Designing a nanobody against a putative enzyme related to lactoylglutathione lyase from Roseateles

Target sequence: MLHSHGIAHVGLRVADLTLVSNFYELQVGLDALEKHDGCHIFSIGGGALLEIWSGGVASSTKKTPAQQSSRFSFAVGRLEPAMAWLLQQGVRPSSEIGDYLGTRWVHYQDPEGNTFGVVDKNGTR

Starting nanobody, numbered sequentially along the chain: QVQLVESGGGLVQPGGSLRLSCVASGFTISNNRFNWFRQAPGKEREFVAGVGSDSSSTYYADSVKGRFTVSRDDAKNTVYLQMNSLKPEDTGVYYCKRLQSTAFADLWGQGTQVTVSS

Co-folded model of the target and the binder:
């Protein structure tokens, strides 16, 4: 059996590293740990990392939901305060609020249309 | 006391320029990130520009990209917003904000009025 201790990092490959990295740092407010040529690394809590790598396929339009192979979510204490803070930063949701068995979430997109979520950690299980 | 104080606002004609300053006191701006926001009468506060702890890390709203430049001078404990090619739509109260981090909560300045009118 794989005895996982959780997700160690999420890798995101992008066409414009500077643009996407600055979005996560300055609008989403993630703490930058390291910025190497071609890779910027952020702390996302719990010892986990968001790694943003250059070398993605350039697109003239944002990715659609159908173009997502996977997505990731940040766990927060309460959904509405987190959404209000992101809105103040100019970051608007790309979905309605979901609710399933007390777990609540909402989705957002970065400048290239990569989806991330925010999940209320106090909701369930 | 910990605070941010904006200055440099004023009345300017369309096409003019202004440079806003945000002076921090009670803490050093090193390792902090800063955003500029603006609020027009009857509208919500909107993001304008941001600068990371590395002065080369910058991000701009589409409406100001190419016209505004955000910068910082850690030796003077000051963040700047250079506003060029000003338009009437740029009118509002401009606020400096220290971004929340593990070490620090969000901190807002009091704002400085910018009016672009002929």
């Amino acid at each position: 059996m794989l005895h996982s201790h959780g997700i160690a990092h999420v890798g995101l490959r992008v066409a414009d590293l500077t643009l996407v990295s600055n979005f996560y740092e300055l609008q989403v407010g993630l703490d930058a740990l390291e910025k190497h040529d071609g890779c910027h690394i952020f702390s996302i809590g719990g010892g986990a990392l968001l790694e943003i790598w250059s070398g993605g396929v350039a697109s003239s339009t944002k990715k659609t939901p159908a173009q997502q192979s996977s997505r990731f979510s940040f766990a927060v204490g309460r959904l509405e305060p987190a959404m209000a803070w992101l809105l103040q930063q100019g970051v608007r949701p790309s979905s309605e609020i979901g609710d399933y068995l007390g777990t609540r979430w909402v989705h957002y997109q970065d400048p290239e249309g990569n989806t991330f979520g925010v999940v209320d950690k106090n909701g369930t299980r | 006391q910990v605070q941010l104080v904006e200055s440099g606002g004023g009345l300017v004609q369309p096409g003019g320029s202004l440079r806003l300053s945000c002076v921090a006191s009670g803490f050093t701006i090193s390792n902090n990130r800063f955003n500029w926001f603006r609020q027009a009468p009857g509208k919500e506060r909107e993001f304008v520009a941001g600068v990371g702890s590395d002065s080369s890390s910058t991000y701009y709203a589409d409406s100001v990209k190419g016209r505004f430049t955000v910068s910082r001078d850690d030796a003077k404990n000051t963040v700047y917003l250079q506003m060029n090619s000003l338009k009437p739509e740029d009118t509002g109260v401009y606020y400096c904000k220290r971004l929340q981090s593990t070490a620090f909560a969000d901190l807002w300045g009091q704002g400085t009025q910018v009016t672009v009118s002929s």

All structures and binding effects here, however believable, are computed predictions rather than measurements.

1. Q: Binder G50 grazes target L26, and the backbone of binder T58 hydrogen-bonds to target N22. What consequence do G50S and T58S together have for binding?
A: Predicted binding becomes far weaker, with no reliable placement on the target. The effects of these CDR2 changes cannot be separated. The starting design remains the current lead.

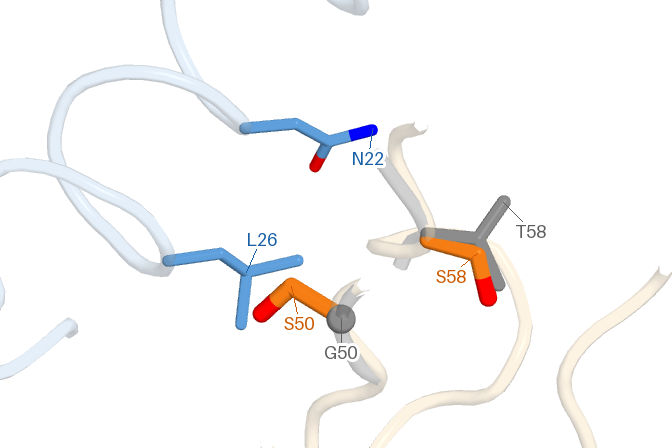
G50S and T58S with target N22 and L26, showing old side chains in gray, new ones in orange and target residues in blue. These views use one predicted model apiece and draw its polar contacts as dashes; some don't hold up in repeat predictions, and the text doesn't count them.

2. Q: Binder S53, in CDR2, only brushes target E25. What happens to binding if we go with S53I?
A: Nothing much; predicted binding is roughly unchanged. Isoleucine also just brushes E25, suggesting that this position is too peripheral for added hydrophobic bulk to help. The current lead keeps S53.

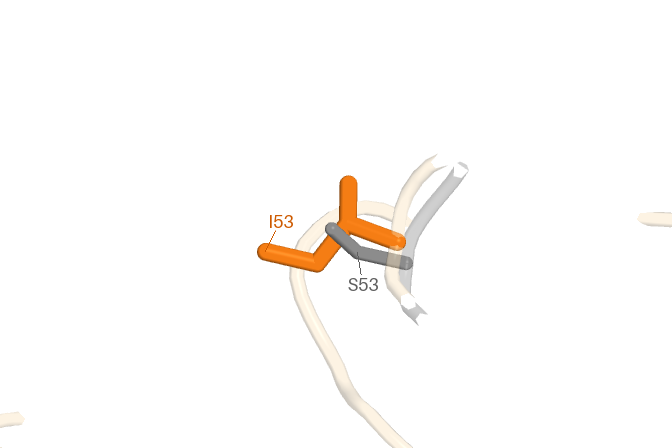
S53I, with no target residue near enough to draw.

3. Q: Binder V51, in CDR2, has marginal contact with target L26. If V51F were adopted, would it be worth keeping?
A: No, predicted binding declines sharply, and no dependable complex emerges. So faint a contact does not explain this, though the large ring may disturb the nanobody's own packing.

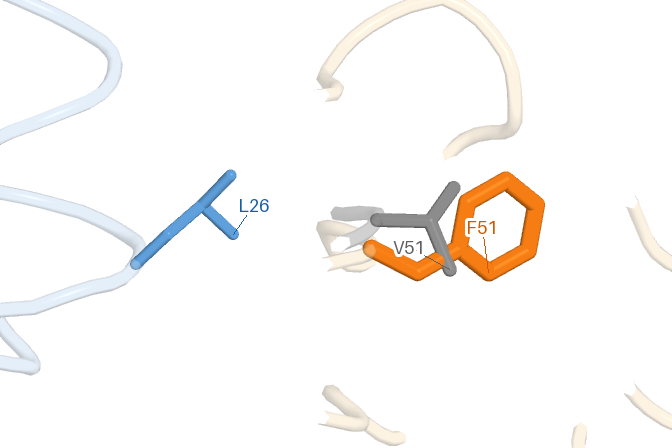
V51F beside target L26.

4. Q: Binder R33, in CDR1, forms a salt bridge with target D31, lies against E25 and L26, and hydrogen-bonds to the backbone of E25, G29 and L30. What does R33D do to binding?
A: Modelled binding becomes far weaker, with no clear docking position, so R33 stays. Aspartate is short, cannot donate those hydrogen bonds and probably repels the target's acidic E25 and D31.

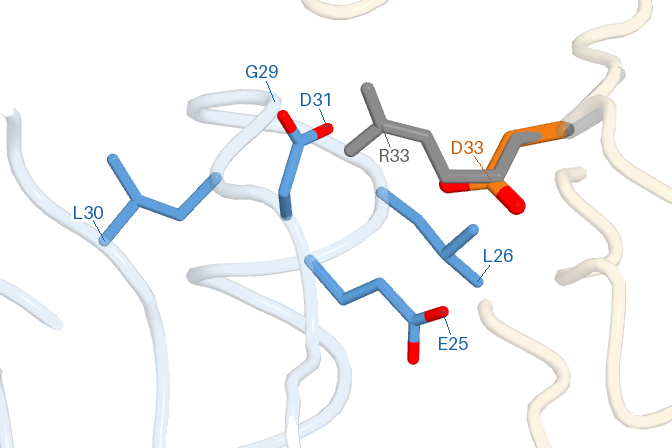
R33D with target E25, L26, G29, L30 and D31.

5. Q: Binder K97, in CDR3, hydrogen-bonds to target Q88 and Q89. What happens if we go with K97N?
A: Binding is predicted to get much weaker, and the change is dropped. The bound arrangement is uncertain, but asparagine is probably too short to reach the glutamines, and it lacks lysine's charge.

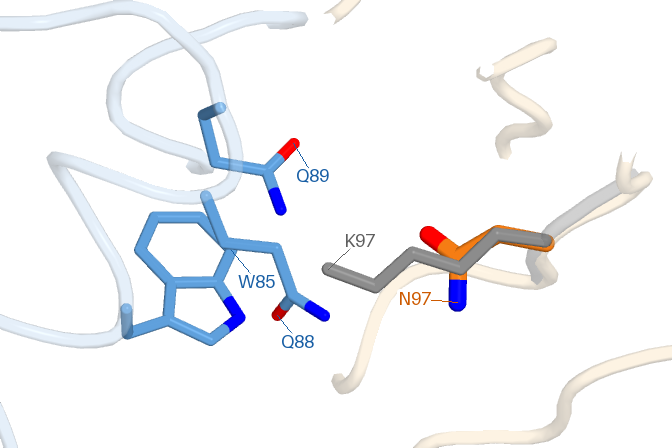
K97N with target W85, Q88 and Q89.

6. Q: Binder G50 lightly touches target L26, while binder D106, in CDR3, rests against target W85. Would G50S with D106Y be worth keeping?
A: No, predicted binding falls steeply, leaving no trustworthy pose. Suspicion falls on G50S, which is shared with design 1, but neither change is tested alone.

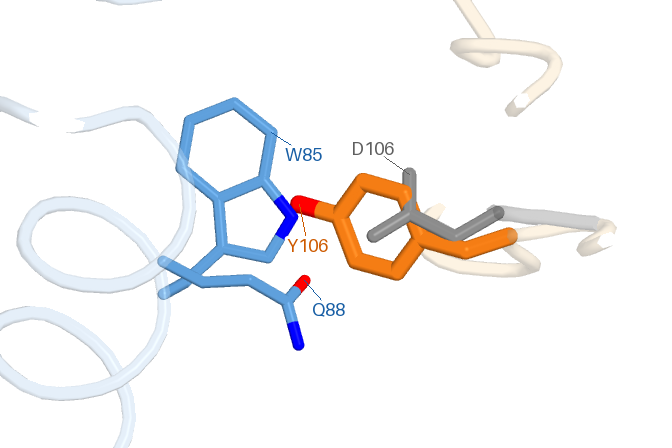
D106Y with target W85 and Q88.

7. Q: Binder Y59, in CDR2, lies across target helix residues L19, N22, F23, L26 and Q27, and hydrogen-bonds to Q27. What consequence does Y59D have?
A: Computed binding becomes far weaker, with no settled placement, so the current lead stands. A short, charged side chain likely covers this partly hydrophobic patch poorly and is costly to remove from water.

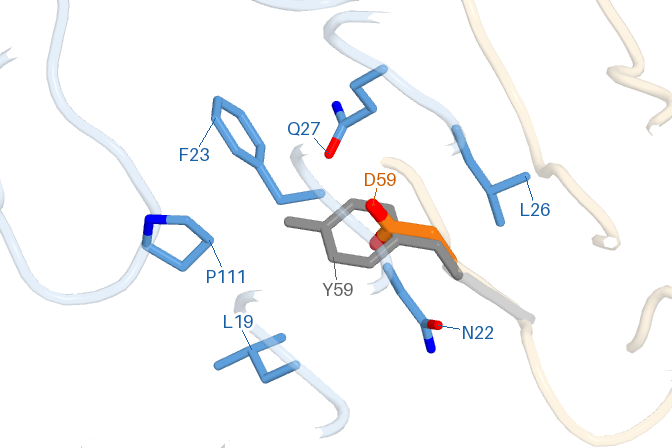
Y59D with target L19, N22, F23, L26, Q27 and P111.

8. Q: Binder Q100, in CDR3, scarcely reaches target G29. What happens to binding with Q100P?
A: It is predicted to improve, and this design becomes the current lead. P100 sits against target W85. Proline's nonpolar ring suits an aromatic surface, and its restricted backbone may also steady the loop.

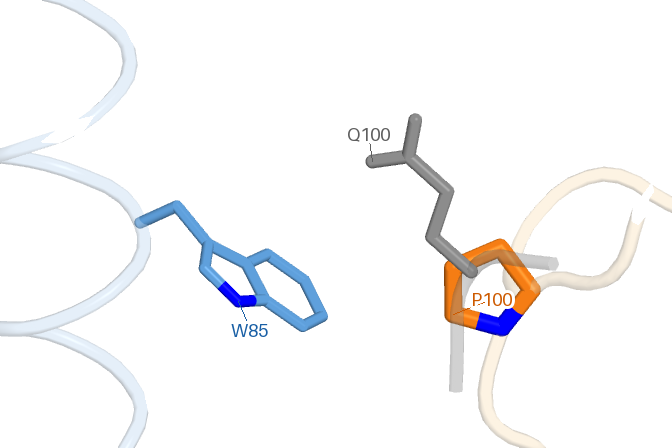
Q100P beside target W85.

9. Q: In the current lead, binder G50 skims target L26, and binder T102, in CDR3, has no consistent target contact. Would G50Y with T102S be worth adopting?
A: No, expected binding declines greatly, and the nanobody cannot be placed with confidence. Each design replacing G50 so far fares badly, hinting that there is little room for a side chain, although each also carries another change.

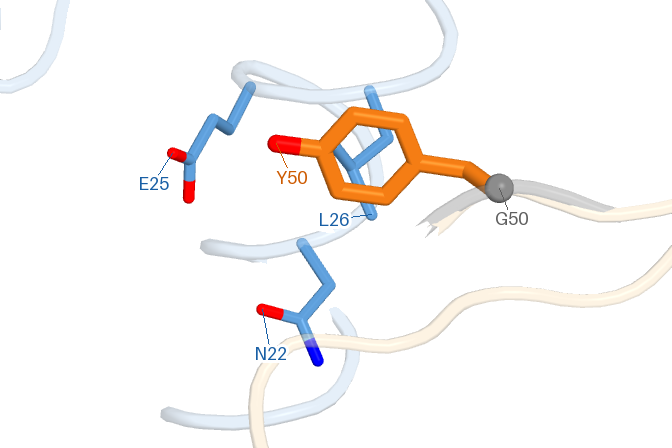
G50Y with target N22, E25 and L26.

10. Q: Binder R33 pairs with target D31, contacts E25 and L26, and hydrogen-bonds to the backbone of E25 and L30. Binder T58 bonds through its backbone to target N22. How do R33N and T58L affect binding?
A: Predicted binding becomes far weaker, with no reliable complex, and neither is kept. Losing arginine's reach and charge is a plausible cause, given R33D, but T58L may contribute.

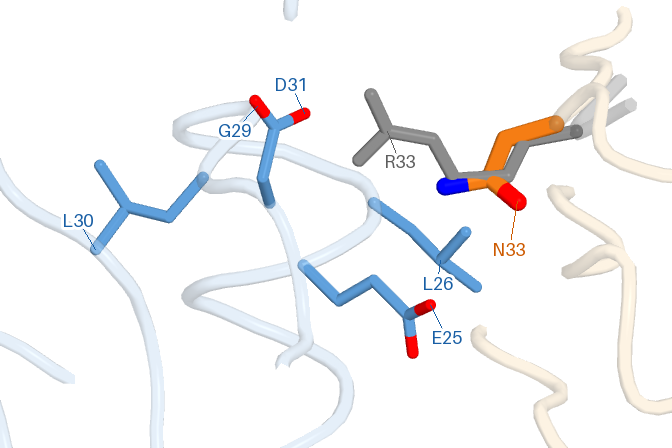
R33N with target E25, L26, G29, L30 and D31.

11. Q: Binder K97 now leans on target W85 as well as hydrogen-bonding to Q88 and Q89. What happens if we choose K97D?
A: Modelled binding gets much weaker and the pose is unresolved, so K97 stays. Aspartate reverses the charge, but neutral asparagine also fares badly, suggesting that the loss of a long, positive hydrogen-bond donor is what matters.

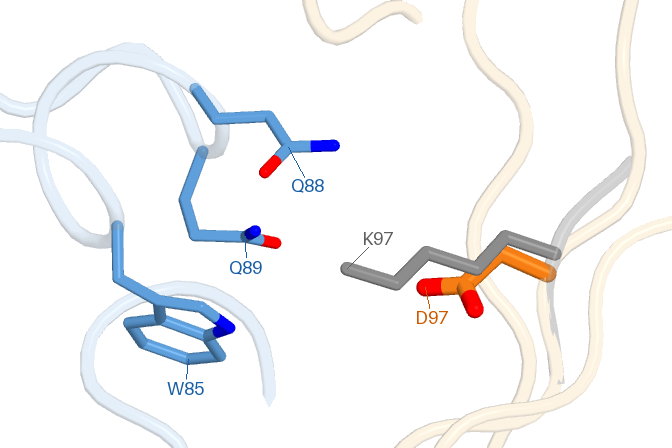
K97D with target W85, Q88 and Q89.

12. Q: Binder S57, in CDR2, hydrogen-bonds to K35 on a target strand. If S57Y were adopted, would it be worth keeping?
A: No, predicted binding declines. Y57 gives up K35 to lie against target N22, L26 and Q27, hydrogen-bonding to Q27, and the nanobody shifts. Binder N35 gains hydrogen bonds to target Q89 and the Q88 backbone, and binder F47 meets target G90. However, binder R33 loses its packing against target E25 and its bonds to the E25 and L30 backbone. These losses appear to outweigh the gains.

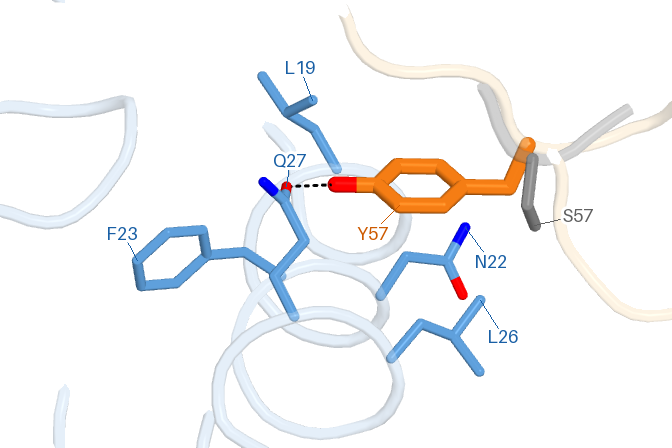
S57Y with target L19, N22, F23, L26 and Q27.

13. Q: The current lead still has S57, hydrogen-bonded to target K35. What consequence does S57T have for binding?
A: Predicted binding becomes stronger, so S57T joins Q100P in the current lead. T57 keeps the K35 bond and adds contact with target L26. Threonine retains the hydroxyl, and its extra methyl group probably fills a space too small for tyrosine.

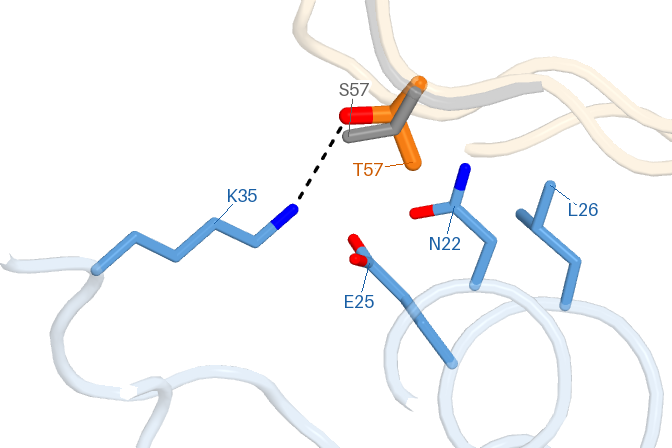
S57T with target N22, E25, L26 and K35.

14. Q: Binder Y59 covers target L19, N22, F23, L26, Q27 and P111, while binder D106 now only grazes target W85 and Q88. What happens if we go with Y59L and D106Q?
A: Computed binding improves, and both enter the current lead. L59 nestles against target N22, L26 and Q27, and Q106 hydrogen-bonds to target Q88. Leucine plausibly preserves nonpolar packing that aspartate cannot, while glutamine adds reach and a donor group at 106. Neither change can be credited alone.

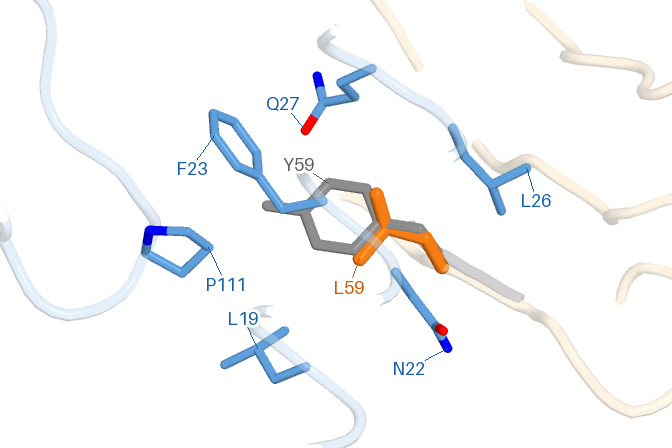
Y59L with target L19, N22, F23, L26, Q27 and P111.

15. Q: Binder K97 hydrogen-bonds to target Q88 and Q89 in the current lead. Would K97R be worth keeping?
A: No, predicted binding declines, though less severely than with asparagine or aspartate. R97 still bonds to both glutamines and rests on target W85, and binder N35 gains a hydrogen bond to target Q89. These contacts do not explain the decline; the bulkier end of arginine may fit less comfortably.

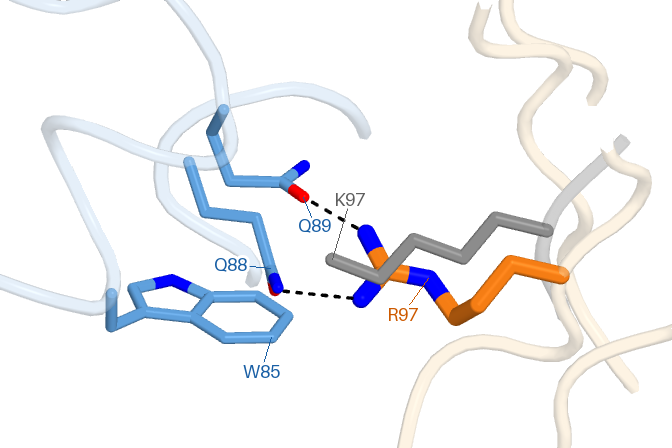
K97R with target W85, Q88 and Q89.

The best overall is design 14, which carries S57T, Y59L, Q100P and D106Q. It is predicted to bind far better than the starting nanobody, with a confidently modelled interface.

Final sequence: QVQLVESGGGLVQPGGSLRLSCVASGFTISNNRFNWFRQAPGKEREFVAGVGSDSSTTLYADSVKGRFTVSRDDAKNTVYLQMNSLKPEDTGVYYCKRLPSTAFAQLWGQGTQVTVSS

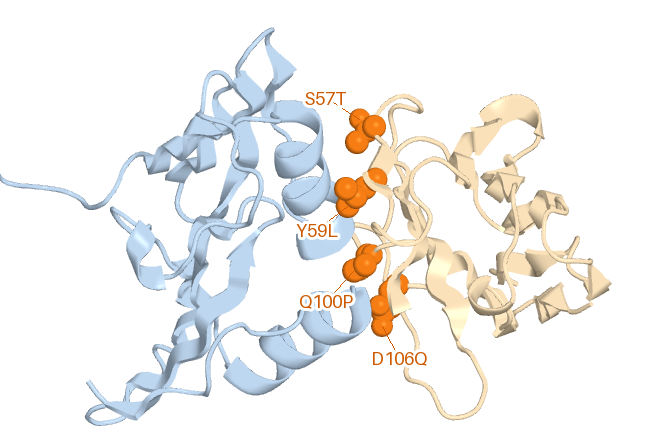
The final complex, with the target in pale blue, the binder in pale orange and the changed side chains as orange spheres.

Around the target helix containing L26, the predictions favor a long, positive arginine at binder position 33, reaching target D31 and the nearby backbone. They also favor a small hydroxyl-bearing threonine at 57, touching target L26 and K35, and a hydrophobic side chain such as leucine at 59. Around target W85, Q88 and Q89, they favor lysine at binder position 97 and proline at 100, with glutamine at 106 supported only alongside L59.

Binder N35, F37, F47, L99 and W108 add modelled contacts, as does a salt bridge from binder E44 to target R92, but these positions are untested.

The predictions argue against shortening binder R33, replacing K97 even with arginine, putting aspartate at 59, or adding aromatic bulk at 51 or 57. More tentatively, they favor leaving G50 as glycine.